Biochemist: What is the target?

Structural biologist: An actinomycete protein with an (S)-ureidoglycine aminohydrolase cupin domain, possibly just that domain. The site is a largely hydrophobic face of strands, bordered by loops and charged residues. Every structure and outcome here is computed, and none is measured.

Biochemist: The target sequence is MVDHELALPQTMPLEPLPADQVLQGSPLAGTVPLTTVADTEVGVWEMTPGVCTDVETDEVFVVLSGSATVQFEDGTAVELGPGSVVRLYEGEHTTWTVRETLRKIYLA

The starting minibinder, our template until something improves on it, is DNVLFDLDQRFEGFSPKKQLAIAAIAIYGLEYLLKNGDLSDEQREFVQRNREKVKKLYEEVAKELQ

One mutant combines Phe5Tyr, Phe14Arg, Tyr28Met and Val47Met in the binder. What do those positions touch?

Structural biologist: Loop residues Phe5 and Phe14 cover the target's Val85 and its Asp58 and Arg87, respectively. Tyr28, in helix 1, meets target Glu5 and Leu6; Val47, in helix 2, grazes target Pro82 and Gly83. The mutant is expected to be a much weaker binder, with no reliable pose. Losing two aromatic rings may contribute.

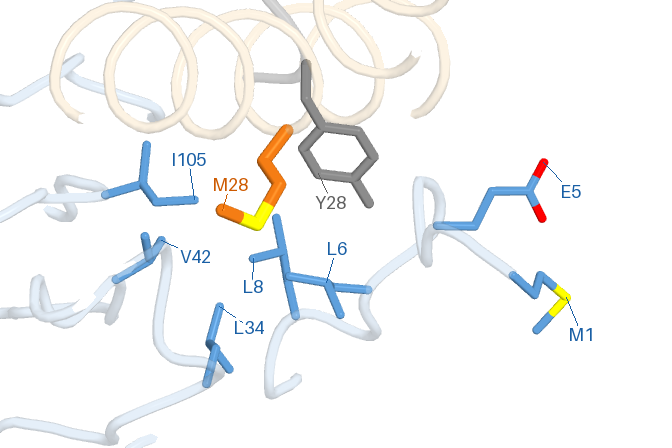
Tyr28Met near target Glu5, Leu6 and Leu8, with the old side chain gray, the new one orange and the target blue. Dashes in these pictures mark polar contacts in a single prediction; a bond that most other predictions lack is treated as absent in the text.

Biochemist: What about Ile22Ser, Tyr28Ile, Leu30Ile and Leu33Val?

Structural biologist: All lie in helix 1. On the target, Ile22 touches Val60 and Leu107; Leu30, Val62, Gly83 and Val85; Leu33, Leu64 and Pro82. This is expected to be a weaker binder. Ser22 keeps only Val60, Ile30 only Val85, and Ile28 disengages. Val33 holds on, but hydrophobic coverage probably shrinks overall.

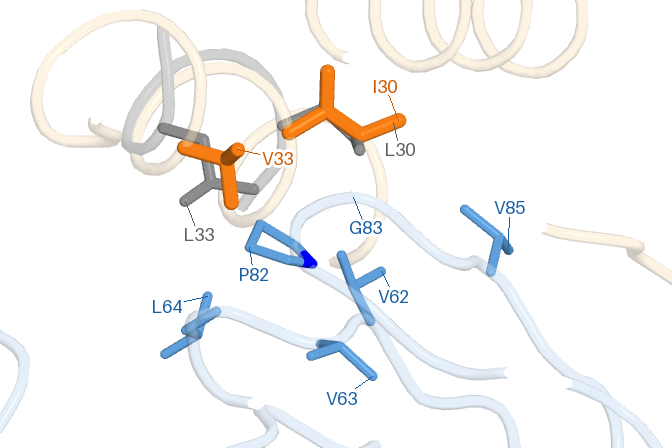
Leu33Val and Leu30Ile beside target Val62, Leu64, Pro82 and Val85.

Biochemist: And Arg10Glu, Tyr28Met, Gly29Arg and Val47Thr?

Structural biologist: Arg10 rests on target Arg87 and hydrogen-bonds to it through its own backbone; Gly29 skims target Leu64 and Ile105. We expect a far weaker binder, without a dependable placement. A long, charged arginine may suit that greasy spot poorly.

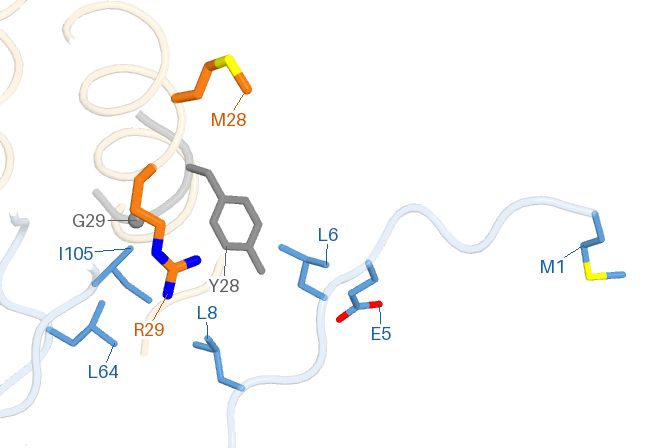
Tyr28Met and Gly29Arg near target Leu6, Leu64 and Ile105.

Biochemist: Suppose we pair Phe14Met with Leu33Lys.

Structural biologist: That changes the ring against target Arg87 and the leucine against target Leu64. A much weaker binder is expected, and no convincing complex forms. Methionine cannot offer arginine a flat face, and lysine brings charge to a nonpolar patch; either could matter.

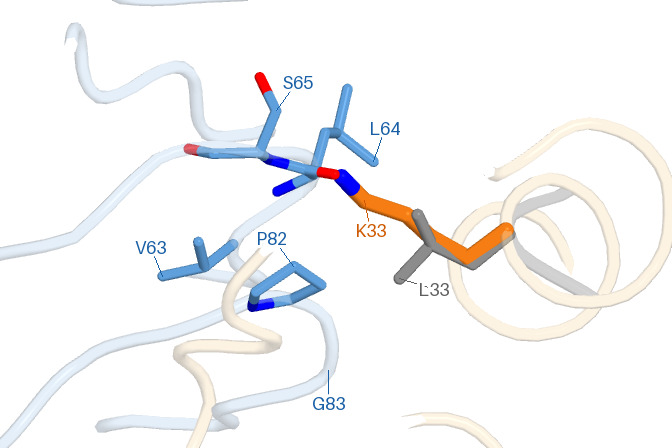
Leu33Lys, laid onto the template's pose, near target Leu64 and Pro82.

Biochemist: How about Gly29Ile with Leu33Asp?

Structural biologist: Both original residues sit near target Leu64, the glycine only just touching. Predicted binding is about unchanged, so the template stays. Ile29 reaches target Val62 and Ile105, while Asp33 keeps Leu64 but loses Pro82. Binder Lys18 also gains hydrogen bonds to the backbone of target Asp39 and Ala108. Gains and losses may cancel.

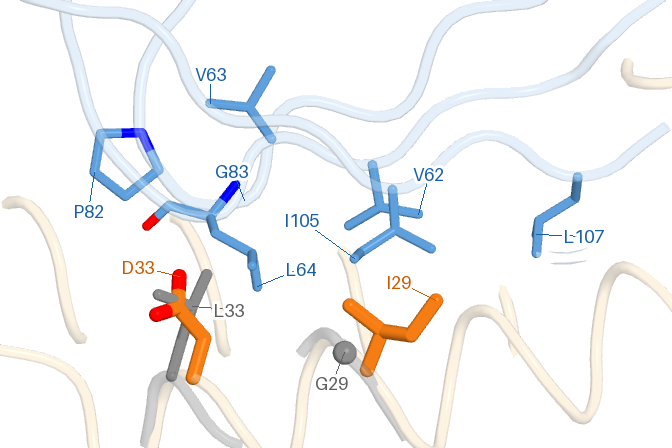
Leu33Asp and Gly29Ile among target Val62, Leu64, Pro82 and Ile105.

Biochemist: What do Phe11Tyr and Glu12Asp do?

Structural biologist: Phe11 lies on target Val60, and Glu12's backbone hydrogen-bonds to target Arg87. The pair is expected to make a weaker binder. Neither replacement keeps a stable contact, and binder Arg10 loses its hydrogen bond. Even conservative changes seem able to unseat this loop.

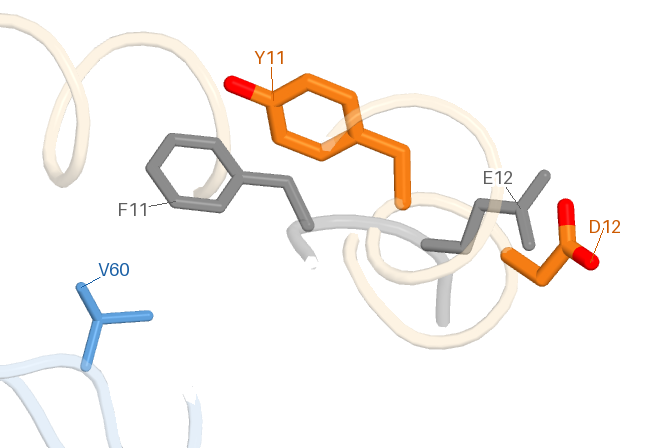
Glu12Asp and Phe11Tyr with target Val60.

Biochemist: Consider Phe11Ala, Phe14Gln, Phe46His and Val47Leu.

Structural biologist: Besides the two loop rings, that changes Phe46, which lies across target Gly83 and Ser84. The expectation is a far weaker binder with no trustworthy pose. Making three phenylalanines smaller or more polar plausibly removes too much nonpolar surface.

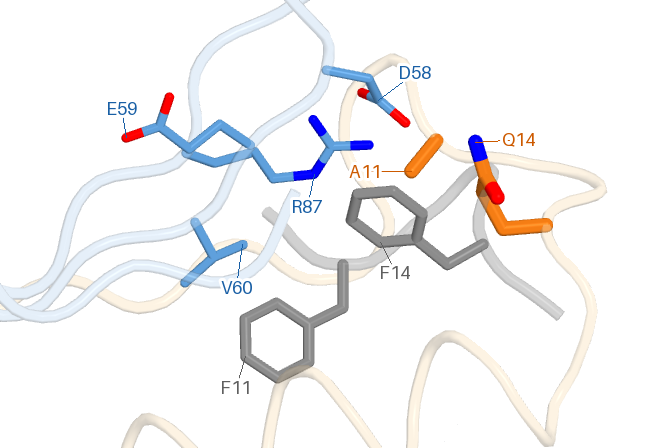
Phe14Gln and Phe11Ala near target Asp58, Val60 and Arg87.

Biochemist: And Leu7Phe, Phe14Tyr, Phe46Leu and Val47Leu?

Structural biologist: Leu7 has no persistent target contact, unlike Phe14 and Phe46. This too is expected to be a much weaker binder, and its position is unresolved. Keeping a ring at 14 is not enough in this combination.

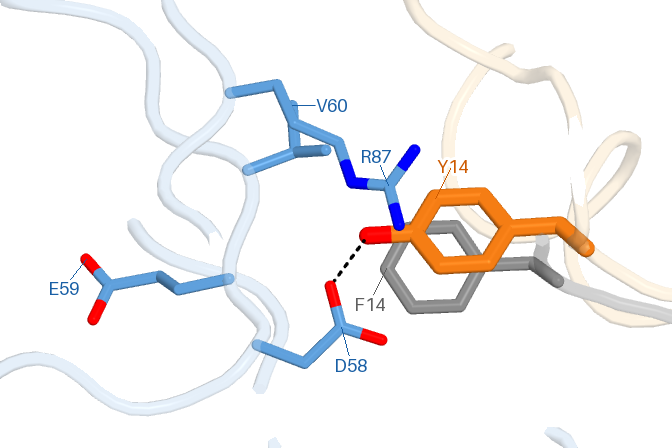
Phe14Tyr beside target Asp58, Glu59 and Arg87.

Biochemist: What of Leu7Gly, Leu30Ala, Leu33Val and Glu59Asp?

Structural biologist: Binder Leu7 and Glu59 make no lasting contacts, whereas Leu30 and Leu33 cover the patch around target Val62 and Leu64. It is expected to be a far weaker binder. Val33 retains its partners, but Ala30 loses them all, probably leaving a hydrophobic gap. Binder Arg10 also loses its hydrogen bond.

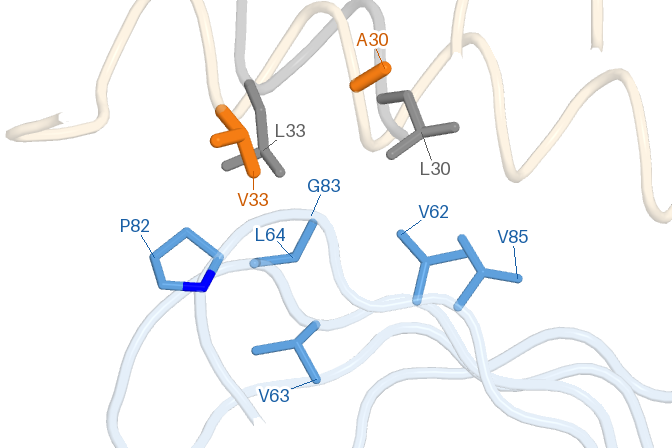
Leu33Val and Leu30Ala near target Val62, Leu64, Pro82 and Val85.

Biochemist: Take Leu7Gly with Asp8Ala.

Structural biologist: Neither loop residue steadily touches the target. The mutant is expected to be a stronger binder and becomes the template. The replacements make no steady contacts either, though binder Lys18 gains hydrogen bonds to the backbone of target Asp39 and Ala108. Those also appear with Gly29Ile and Leu33Asp, so contacts hardly explain the gain. Perhaps the loop settles more easily.

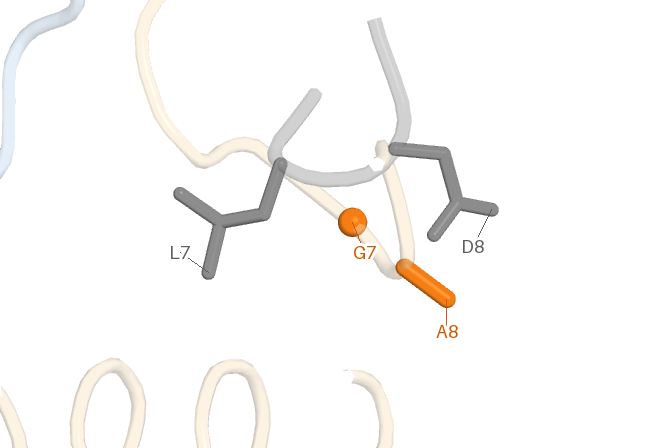
Leu7Gly and Asp8Ala, with the old binder laid onto the new pose and no target residue near enough to draw.

Biochemist: From that template, what about Asp6Tyr and Leu33Gln?

Structural biologist: Asp6 has no regular partner; Leu33 still meets target Leu64 and Pro82. A weaker binder is expected. Yet Tyr6 reaches target Phe72, Thr76 and Val78, and Gln33 hydrogen-bonds to the backbone of target Val63, Leu64 and Gly83. Stripping water from the glutamine may cost more than those bonds repay.

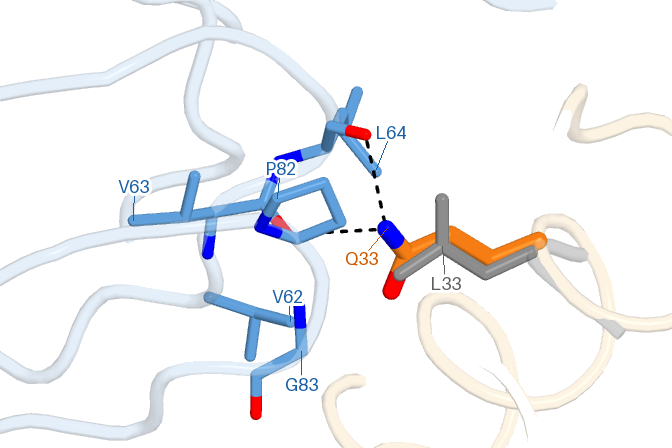
Leu33Gln beside target Val63, Leu64, Pro82 and Gly83.

Biochemist: And Asn2Leu with Leu33Tyr?

Structural biologist: In this template, Asn2 touches target Phe72 and Tyr89 and hydrogen-bonds to Glu92 and the Arg87 backbone. We expect a much weaker binder, lacking a credible pose. Leucine's side chain cannot hydrogen-bond, and tyrosine may crowd target Leu64.

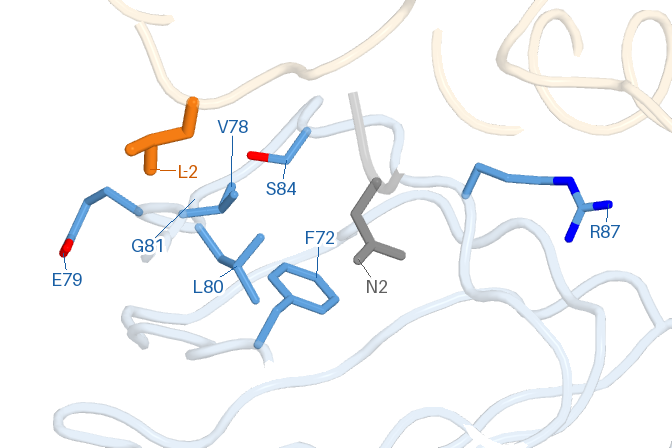
Asn2Leu, laid onto the template's pose, near target Phe72, Val78 and Arg87.

Biochemist: How do Leu4Val, Phe11Tyr, Phe14Ile and Ala26Trp fare?

Structural biologist: Leu4 rests on target Val85, the phenylalanines on Val60 and Arg87, and Ala26 brushes Val62. The mutant is expected to be a far weaker binder, with no settled placement. Both loop rings change, and tryptophan may not fit where alanine sits.

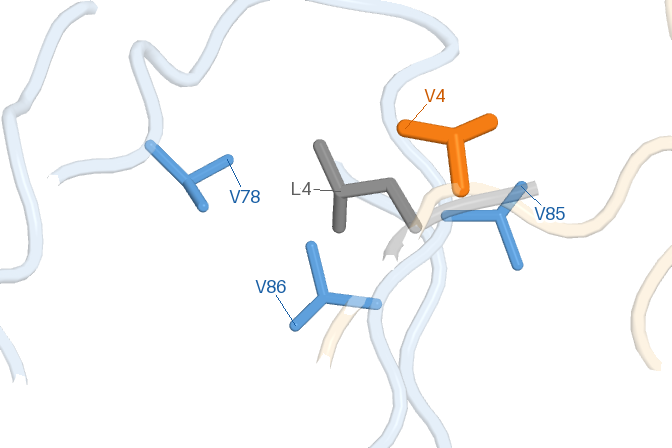
Leu4Val near target Val78, Val85 and Val86.

Biochemist: What about Asp1Gln, Phe11Met, Phe14Ala and Tyr32Ile?

Structural biologist: Asp1 grazes target Tyr89, Tyr32 covers target Leu8, and the same two loop rings are involved. Again a much weaker binder is expected, with no reliable complex. Removing three aromatic contacts is a plausible cause.

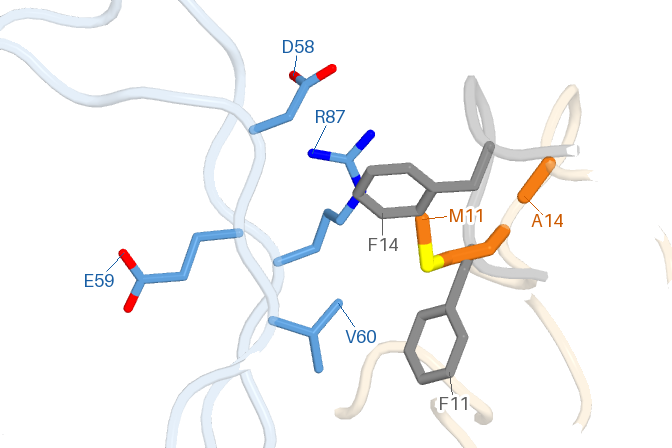
Phe14Ala and Phe11Met near target Asp58, Val60 and Arg87.

Biochemist: Now Leu4Met, Phe5Arg, Ala26Asn and Tyr28Phe?

Structural biologist: Leu4 and Phe5 share target Val85, Ala26 is marginal, and Tyr28 touches target Leu6 and hydrogen-bonds to its backbone. This is expected to be a comparable binder, so the template stands. Arg5 forms salt bridges with target Asp74 and Glu92, and Phe28 meets target Leu6, Leu8 and Ile105. Binder Lys18 loses both hydrogen bonds, perhaps offsetting that.

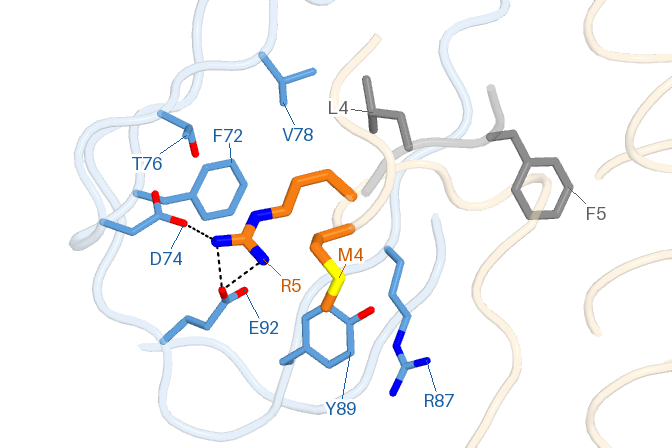
Phe5Arg and Leu4Met near target Phe72, Asp74, Tyr89 and Glu92, with the old binder laid onto the new pose.

Biochemist: And Asn2Gln with Tyr28Ala?

Structural biologist: Both originals hydrogen-bond to the target, Asn2 around Glu92 and Tyr28 at Leu6. Little change in binding is expected, and the template remains. Gln2 disengages and Ala28 merely brushes target Val2, so neither original seems essential; the contacts don't explain this tolerance.

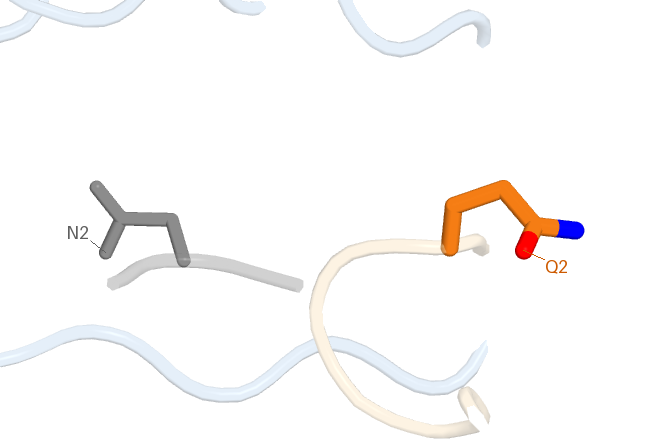
Asn2Gln, with the old binder laid onto the new pose and no target residue within drawing range.

Biochemist: Consider Asn2Asp, Lys18Ser, Leu33Gln and Val47Ala.

Structural biologist: Alongside positions we have met, this changes Lys18, which touches target Thr40 and bonds to the Asp39 and Ala108 backbone. A far weaker binder is expected, with no dependable pose. Serine probably cannot span that distance, and Asp2 may repel target Glu92.

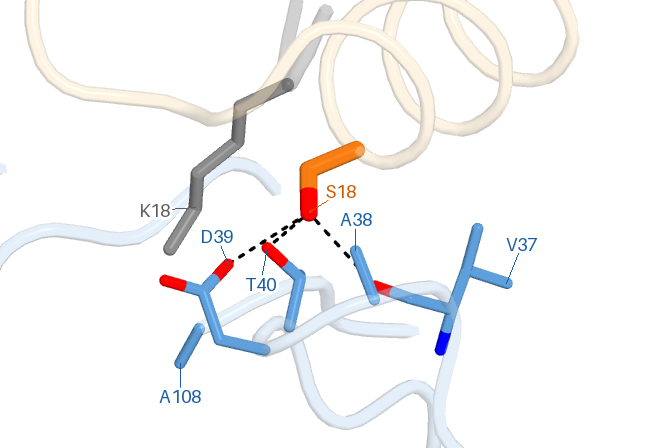
Lys18Ser near target Asp39, Thr40 and Ala108.

Biochemist: What about Val3Tyr, Leu4Ala, Ala21Thr and Tyr28Trp?

Structural biologist: Val3 has no stable contact, Leu4 touches target Val85, Ala21 skims target Val37, and Tyr28 meets target Leu6. This mutant is expected to be a stronger binder and becomes the template. Tyr3 lies against target Phe72, Thr76 and Tyr89, hydrogen-bonds to Glu92 and pairs backbones with Arg87. Ala4 meets target Val78, Thr21 settles on Val37, and Trp28 spreads across Val2, Leu6, Leu8 and Ile105. The large rings probably bury more surface, but no mutation is tested alone.

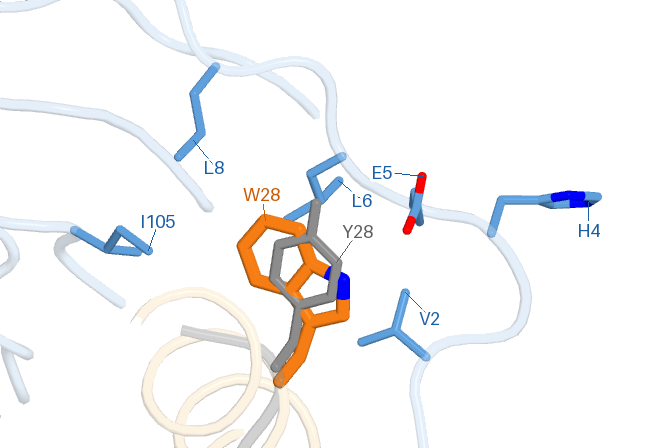
Tyr28Trp among target Val2, Leu6, Leu8 and Ile105.

Biochemist: And Asp6Tyr with Leu33Gln on this template?

Structural biologist: Asp6 still lacks a partner, and Leu33 covers target Leu64 and Pro82. Here too the pair is expected to give a weaker binder. Tyr6 takes up target Phe72, Thr76 and Val78, while binder Phe5 loses its backbone bond with target Val85. Gln33 bonds to the target backbone but leaves Pro82. Tyr6 may compete with Tyr3 for one patch.

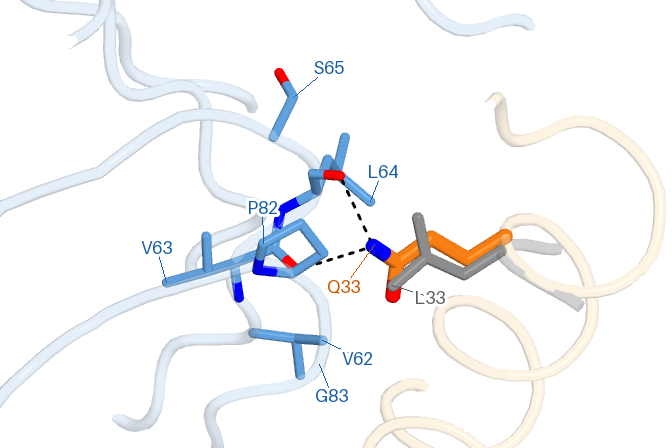
Leu33Gln near target Val63, Leu64 and Pro82.

Biochemist: Which design comes out best?

Structural biologist: The one carrying Val3Tyr, Leu4Ala, Leu7Gly, Asp8Ala, Ala21Thr and Tyr28Trp. It has a confidently predicted interface and is expected to be a stronger binder than the start: DNYAFDGAQRFEGFSPKKQLTIAAIAIWGLEYLLKNGDLSDEQREFVQRNREKVKKLYEEVAKELQ

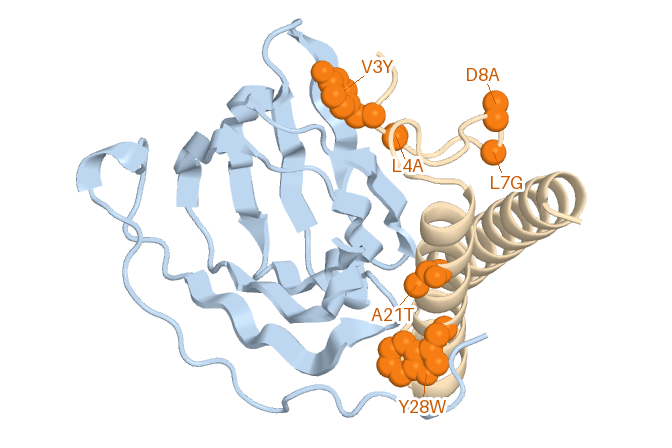
The final complex, with the target pale blue, the binder pale orange and side chains differing from the start as orange spheres.

Biochemist: So what does this target want?

Structural biologist: The predictions favor broad hydrophobic coverage: binder Ile22, Ile25, Leu30 and Leu33 over target Val60, Val62, Leu64 and Leu107, with Phe46 across Gly83 and Ser84. They favor Phe11 on target Val60 and Phe14 against Arg87; every mutant changing either is predicted weaker, though always with other mutations present. At the edges, the best design has Tyr3 by target Phe72 and Glu92, loop backbone bonds to Val85 and Arg87, Lys18 reaching Asp39 and Ala108, and Trp28 over Leu6 and Leu8, although position 28 can tolerate alanine. Small residues at 7 and 8 are favored as a pair. The predictions argue against shrinking the central hydrophobic side chains, disturbing the loop at 11 to 14, or trading Leu33 for a polar residue just to add hydrogen bonds.